The site on this target, an endonuclease domain-containing protein from an uncultured Selenomonas species, posed a problem of mixed chemistry. Acidic and basic side chains lay among aromatic ones, across helices and a loop, so a binder had to cover greasy surface while accommodating both signs of charge.

Target sequence: MRHFRATPYAKARSKELRRDMTASERHLWYDYLSKHTPRFHRQRPIGPYVADFFCPDATLIIELDGDVHGGEAQIQHDDQRTHYLENYGFRIIRFRSKDIFKNFEGICAEIENAIGDPTIKGKRY

Starting design, a 75-residue minibinder: MTDKEYAIRNAYYELAFKAIDAGDAEAAKKYIEKSKMKMAALLARNRLRYVKKKGGLSEESIKKIEKVLKEVEAQ

Predicted structure:
């Protein structure tokens, strides 16, 4: 695992985001990830970005896509973010925030699959 | 979930993990069940996997805890 220095902006943003988690982020964190072994971190600054959830042992980043529906612009930004992080060895998987409540057990199963299978990356569920 | 409800659930999880770390299958079962959390068995199994990698528990203790997890999962 490469050590990655967070920018001052990302550090400040991380602190703000940890205070104001969305309902989906709170559900995934408090009902699953906060007690996970191996450990997850929430709102972890990594380089210029803030990862929603990050498991160092699996080099796995989990991101919840909000209901903002940025269309092509949001997808393009997500692709640039993914390219940057994957170039440095991180794996990223994404879930829709709505699905956290609608299919919680399925999402947890997919996260377990990703932890156990290092070839899973760049997947949007 | 209220702060109080989360604190109670979290306390039972911490006790369950301590029981698993110590190889105490009966205590692990008790605290997993008291947590009443949907993902409790999955989280406990992940903890056991971690403890197995570290070593320090007998095969007997590990088998007893695995049996408890199967019992909880069957519920």
């Amino acid at each position: 695992m490469r050590h990655f220095r967070a920018t001052p902006y990302a550090k400040a943003r991380s602190k703000e985001l940890r205070r104001d988690m969305t309902a989906s982020e709170r559900h995934l964190w408090y009902d699953y990830l906060s007690k996970h072994t191996p450990r997850f971190h929430r709102q972890r600054p990594i380089g210029p970005y803030v990862a929603d959830f990050f498991c160092p042992d699996a080099t796995l980043i989990i991101e919840l896509d909000g209901d903002v529906h940025g269309g092509e612009a949001q997808i393009q930004h997500d692709d640039q973010r993914t390219h940057y992080l994957e170039n440095y060895g991180f794996r990223i998987i994404r879930f829709r925030s709505k699905d956290i409540f609608k299919n919680f057990e399925g999402i947890c199963a997919e996260i377990e699959n990703a932890i156990g299978d290092p070839t899973i990356k760049g997947k949007r569920y | 979930m209220t702060d109080k409800e989360y604190a109670i659930r979290n306390a039972y999880y911490e006790l369950a993990f301590k029981a698993i770390d110590a190889g105490d299958a009966e205590a692990a079962k008790k605290y997993i069940e008291k947590s009443k959390m949907k993902m409790a068995a999955l989280l406990a199994r992940n903890r056991l996997r971690y403890v197995k990698k570290k070593g320090g528990l007998s095969e007997e203790s590990i088998k007893k805890i695995e049996k408890v997890l199967k019992e909880v999962e069957a519920q």

The effect of each sequence change was inferred from models, so structures and outcomes alike were computed rather than measured. A script chose the substitutions, always making them in the best design so far.

## Trial 1: positions 13 and 37

Arginine in place of Tyr13, with leucine in place of Met37, was predicted to disfavor binding strongly. Tyr13, in the binder's first helix, had rested on the target's Lys35, and the loop residue Met37 on the target's Asp31. The variant could not be placed reliably. Arginine beside lysine may have been repelled, though the leucine was not tested separately.

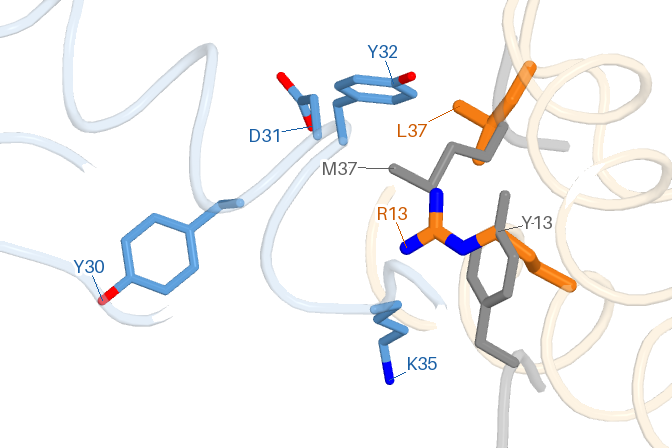
Arg13 and Leu37 near the target's Tyr30, Asp31, Tyr32 and Lys35, with old side chains gray, new ones orange and target residues blue. These views use one predicted model apiece and draw its polar contacts as dashes; some don't hold up in repeat predictions, and the text doesn't count them.

## Trial 2: positions 14 and 46

Introducing aspartate in place of both Glu14 and Asn46 brought a steep decline in predicted binding, with no dependable pose. Glu14 had formed a salt bridge with the target's Lys35. Asn46, in the third helix, had hydrogen-bonded to the target's His36 and Glu112. Aspartate there would lose the amide's donor group and set one carboxylate against another.

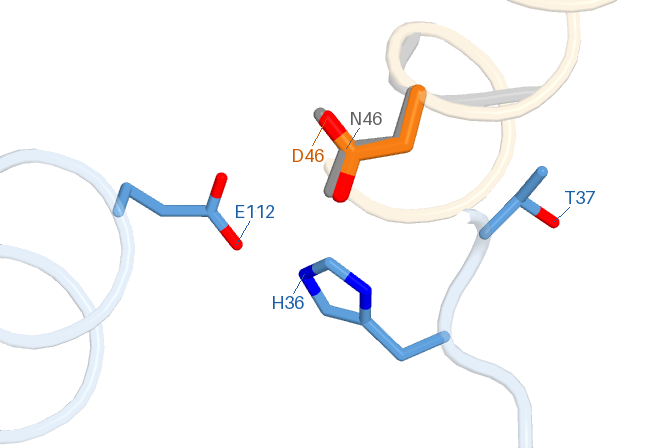
Asp46, laid onto the earlier pose, with the target's His36, Thr37 and Glu112.

## Trial 3: positions 9 and 42

With tyrosine in place of Arg9 and alanine in place of Leu42, the computed verdict was a badly impaired binder. Its position on the target was uncertain. Arg9 had paired with the target's Asp31, and Leu42 had lain against the target's Glu112. Losing the charge, the packing or both could have been responsible.

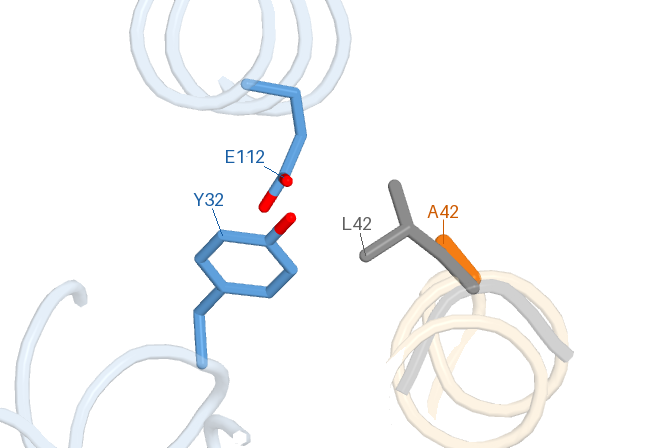
Ala42 with the target's Tyr32 and Glu112.

## Trial 4: positions 14 and 70

Aspartate in place of Glu14, with glutamate in place of Lys70, favored complex formation in the model, and both were carried forward. The shorter acid kept the salt bridge to the target's Lys35, while position 70, in the fourth helix, made no lasting contact before or after. The binder's Met39 also gained packing on the target's Tyr32. Neither substitution could be credited alone, but Asp46 now looked the likelier culprit in trial 2.

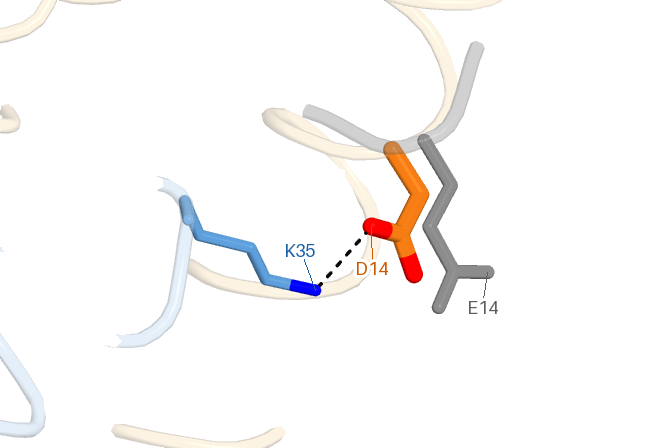
Aspartate in place of Glu14, beside the target's Lys35.

## Trial 5: positions 6 and 47

Arginine in place of Tyr6, with alanine in place of Arg47, was expected to weaken the complex greatly. No convincing arrangement emerged. Tyr6 had packed on the target's Tyr30, whereas Arg47 had only grazed the target's Thr37, so I would suspect the lost aromatic contact first.

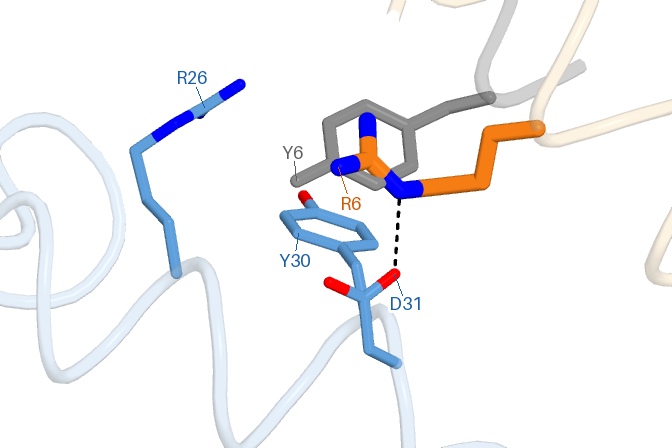
Arg6 with the target's Arg26, Tyr30 and Asp31.

## Trial 6: positions 3 and 17

Glutamate in place of Asp3 and histidine in place of Phe17 raised the predicted affinity, and both were kept. Asp3 had made no stable contact. Glu3, one methylene longer, packed and formed a salt bridge with the target's Arg26 and hydrogen-bonded to its Tyr30. His17 settled on the target's Lys35, which Phe17 had by then only brushed.

The binder's Tyr6 and Asn10 gained hydrogen bonds to the target's Asp31 and Ser34, respectively, while Arg9 lost its links to the target's Tyr30 and Asp31. The first helix seemed to have reseated, though the credit could not be divided.

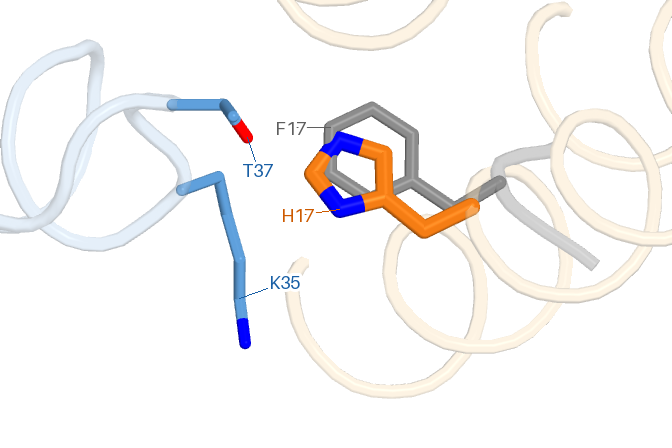
Histidine in place of Phe17, near the target's Lys35 and Thr37.

## Trial 7: positions 14 and 46

Glutamate in place of Asp14, with tyrosine in place of Asn46, was predicted to disfavor binding heavily, and the pose became unreliable. Glutamate had already bridged to the target's Lys35 in the starting design, so suspicion fell on tyrosine. Its ring was probably too large for the space asparagine had occupied among the target's His36, Thr37 and Glu112.

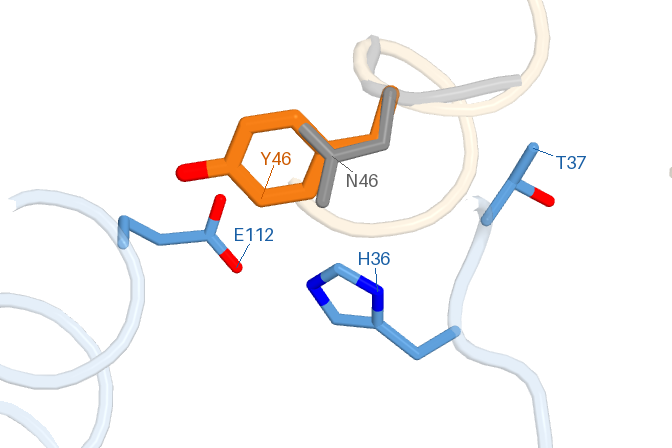
Tyr46, laid onto the earlier pose, with the target's His36, Thr37 and Glu112.

## Trial 8: positions 3 and 10

Putting aspartate in place of Glu3 and lysine in place of Asn10 produced a large drop in modelled binding, with no clear docking position. Shortening Glu3 presumably gave up its reach to the target's Arg26. Asn10 had bonded to the target's Ser34 and packed on its Lys35, where another lysine would bring like charges together.

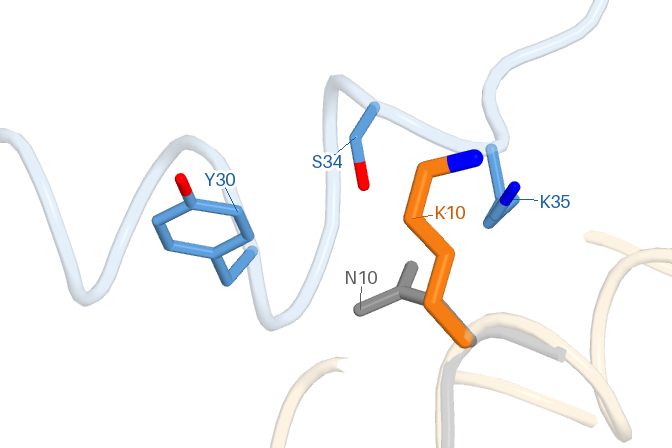
Lys10, laid onto the earlier pose, with the target's Tyr30, Ser34 and Lys35.

## Trial 9: positions 10 and 17

For arginine in place of Asn10 and tyrosine in place of His17, the prediction was a much poorer binder. The model found no pose to trust. Both original residues had touched the target's Lys35. As in trial 8, a long cation at position 10 was a plausible cause, though the bulkier ring at 17 may have contributed.

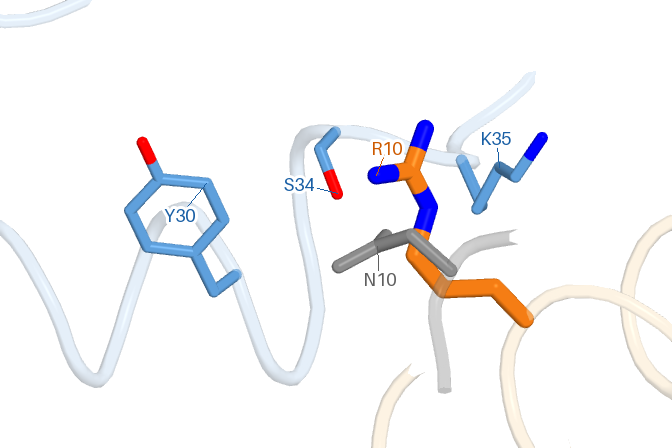
Arg10 with the target's Tyr30, Ser34 and Lys35.

## Trial 10: positions 46 and 47

Leucine in place of Asn46, with histidine in place of Arg47, left predicted complex formation about the same, and neither was adopted. Leu46 gave up asparagine's hydrogen bonds but packed on the target's His36. His47 scarcely reached the target's Thr37, to which Arg47 had been hydrogen-bonded. Leucine is uncharged and close to asparagine in size, which suggested that fit and charge mattered more at 46 than the hydrogen bonds.

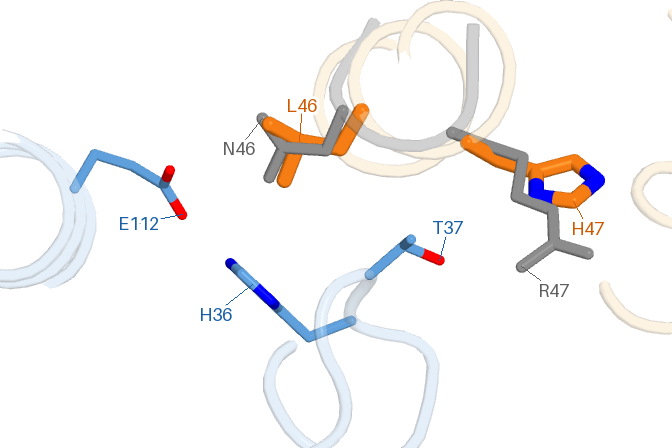
Leu46 and His47 with the target's His36, Thr37 and Glu112.

## Trial 11: positions 38 and 47

Asparagine in place of both Lys38 and Arg47 was expected to weaken the complex severely. Lys38, in the binder's loop, had packed on the target's Phe104 and Glu105, but Asn38 only skimmed Phe104. Asn47 lost hold of the target's Thr37, and the binder's His17 and Asn46 also shed packing. Both replacements were probably too short.

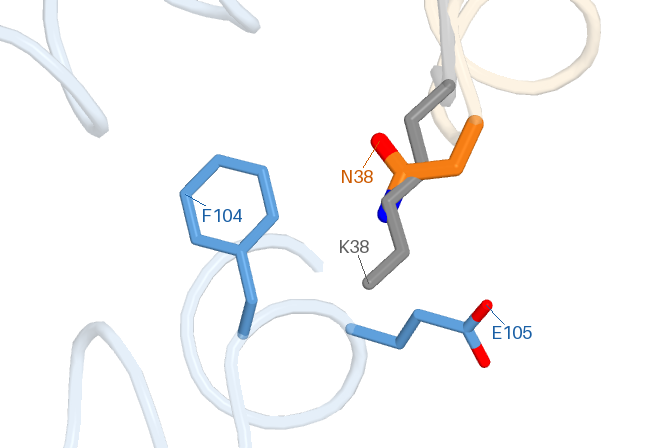
Asn38 with the target's Phe104 and Glu105.

## Trial 12: positions 13 and 37

With methionine in place of Tyr13 and asparagine in place of Met37, the computed affinity rose, and this became the best design so far. Met13 still packed on the target's Lys35, a flexible nonpolar chain suiting lysine's hydrocarbon stem. Met37 had leaned on the target's Asp31 and Lys35, whereas Asn37 hydrogen-bonded to the Asp31 backbone.

The binder's Asp14 added packing on Lys35, although Asn10 lost the target's Ser34 and Met39 its Tyr32. Either substitution could have driven the gain.

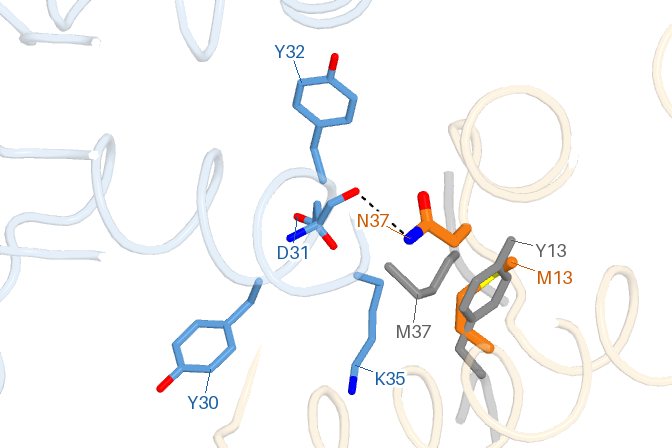
Met13 and Asn37 with the target's Tyr30, Asp31, Tyr32 and Lys35.

## Trial 13: positions 10 and 39

Aspartate in place of Asn10, with valine in place of Met39, was predicted to disfavor binding. Asp10 traded a hydrogen bond to the backbone of the target's Tyr30 for a salt bridge with its Lys35. Val39, in the third helix, kept methionine's contacts with the target's Phe104 and Cys108 and added Tyr32. The binder's Tyr6 lost its hydrogen bond to the target's Asp31. The new contacts apparently did not compensate.

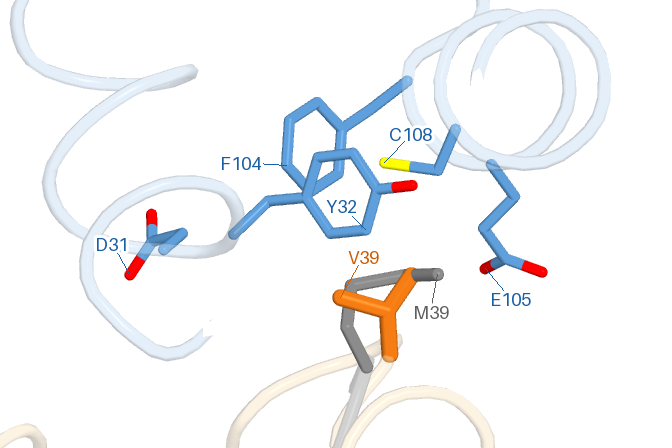
Val39 with the target's Asp31, Tyr32, Phe104, Glu105 and Cys108.

## Trial 14: positions 3 and 6

Introducing tryptophan in place of Glu3 and phenylalanine in place of Tyr6 gave a sharp decline in predicted binding. Trp3 found no regular partner, and the salt bridge to the target's Arg26 disappeared. Phe6 still packed on the target's Tyr30 but, lacking a hydroxyl, lost its Asp31. The binder's Asn10, Asp14 and Asn46 lost contacts too, suggesting that these polar links had helped seat the whole interface.

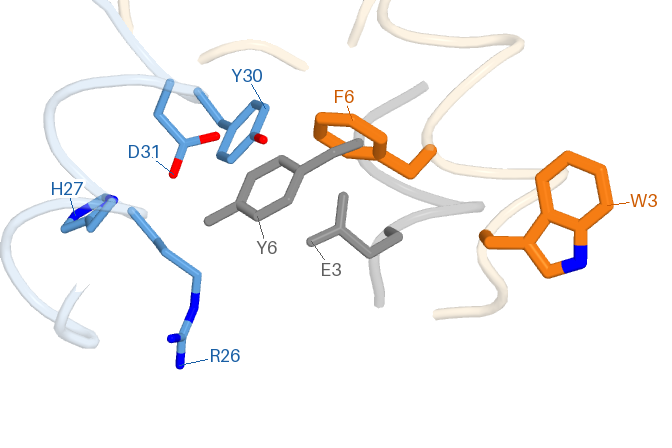
Trp3 and Phe6 with the target's Arg26, His27, Tyr30 and Asp31.

## Trial 15: positions 32 and 39

With leucine in place of Ile32 and tyrosine in place of Met39, the modelled verdict was a far weaker binder. Position 32, in the binder's second helix, stayed out of the interface. Tyr39 kept the target's Phe104 but exchanged its Cys108 for Glu105. The binder's Tyr6 lost the target's Asp31, and Asn10 its backbone bond, as though the bulky ring had shifted the binder.

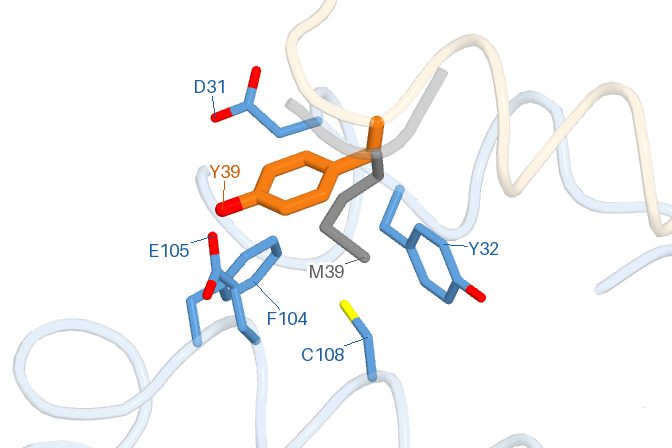
Tyr39 with the target's Asp31, Tyr32, Phe104, Glu105 and Cys108.

## Trial 16: positions 14 and 47

Tyrosine in place of Asp14, with valine in place of Arg47, strongly disfavored complex formation in the prediction. The binder had no well-defined placement. Tyrosine could not replace the salt bridge to the target's Lys35, and valine was probably too short to pack on its Thr37 as arginine had.

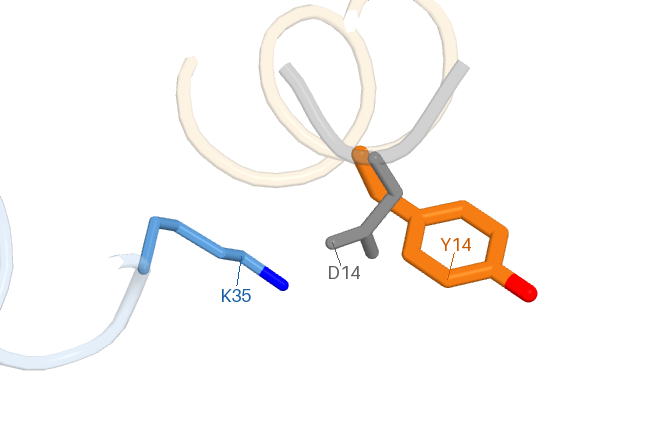
Tyr14 beside the target's Lys35.

## Trial 17: positions 39 and 71

Tyrosine in place of Met39, with alanine in place of Glu71, was expected to weaken the complex. Position 71 stayed clear of the target. Tyr39 packed on the target's Asp31, Phe104 and Glu105 and hydrogen-bonded to Glu105, while the binder's Arg9 and Lys38 gained salt bridges. Yet the target's Cys108 was lost again, as were the same Tyr6 and Asn10 contacts as in trial 15. That repetition, with different companion substitutions, pointed to tyrosine as the cause.

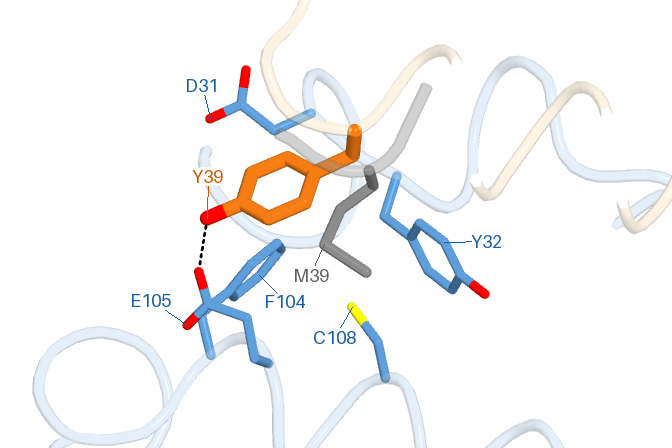
Tyrosine in place of Met39, among the target's Asp31, Tyr32, Phe104, Glu105 and Cys108.

## What the target wants

The best design overall came from trial 12 and carried Glu3, Met13, Asp14, His17, Asn37 and Glu70. It was predicted to bind far better than the start, with a confidently modelled interface.

Final design: MTEKEYAIRNAYMDLAHKAIDAGDAEAAKKYIEKSKNKMAALLARNRLRYVKKKGGLSEESIKKIEKVLEEVEAQ

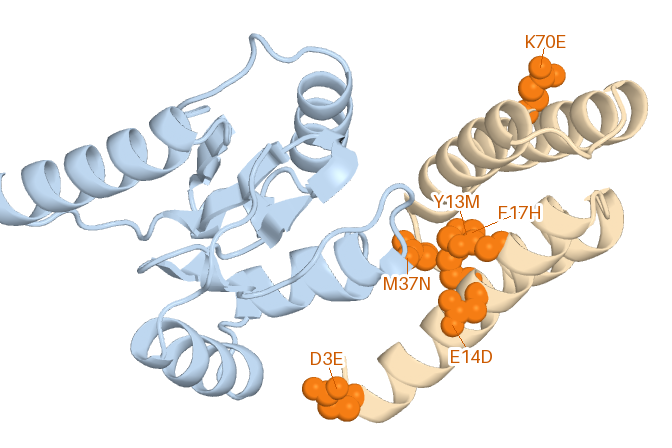
The whole final complex, with the target pale blue, the binder pale orange and side chains that differ from the start as orange spheres.

Because the substitutions came in pairs, preferences at single positions remained inferences. Along the first helix, the predictions favored an acid at 3 long enough to reach the target's Arg26, and tyrosine at 6 to pack on its Tyr30 and bond to its Asp31. They favored surrounding the target's Lys35 with Asn10, Met13, Asp14 and His17, combining uncharged packing with a short acid. In the loop, asparagine at 37 suited the target's backbone, and lysine was best retained at 38.

On the third helix, they favored flexible methionine at 39 against the target's Phe104 and Cys108. Leu42 covered the target's Glu112, and Leu43, never varied, lay on its Tyr32, Lys35 and His36. Position 46 suited a modest, uncharged side chain, while Arg47 and the untested Tyr50 covered the target's Thr37.

The predictions argued against positive charge at 10 or 13, an acid at 46, tyrosine at 14, 39 or 46, and short side chains at 38, 42 or 47. New contacts were a poor bargain when they came at the cost of the hydrogen bonds made by Tyr6 and Asn10 to the target's Asp31 and Tyr30.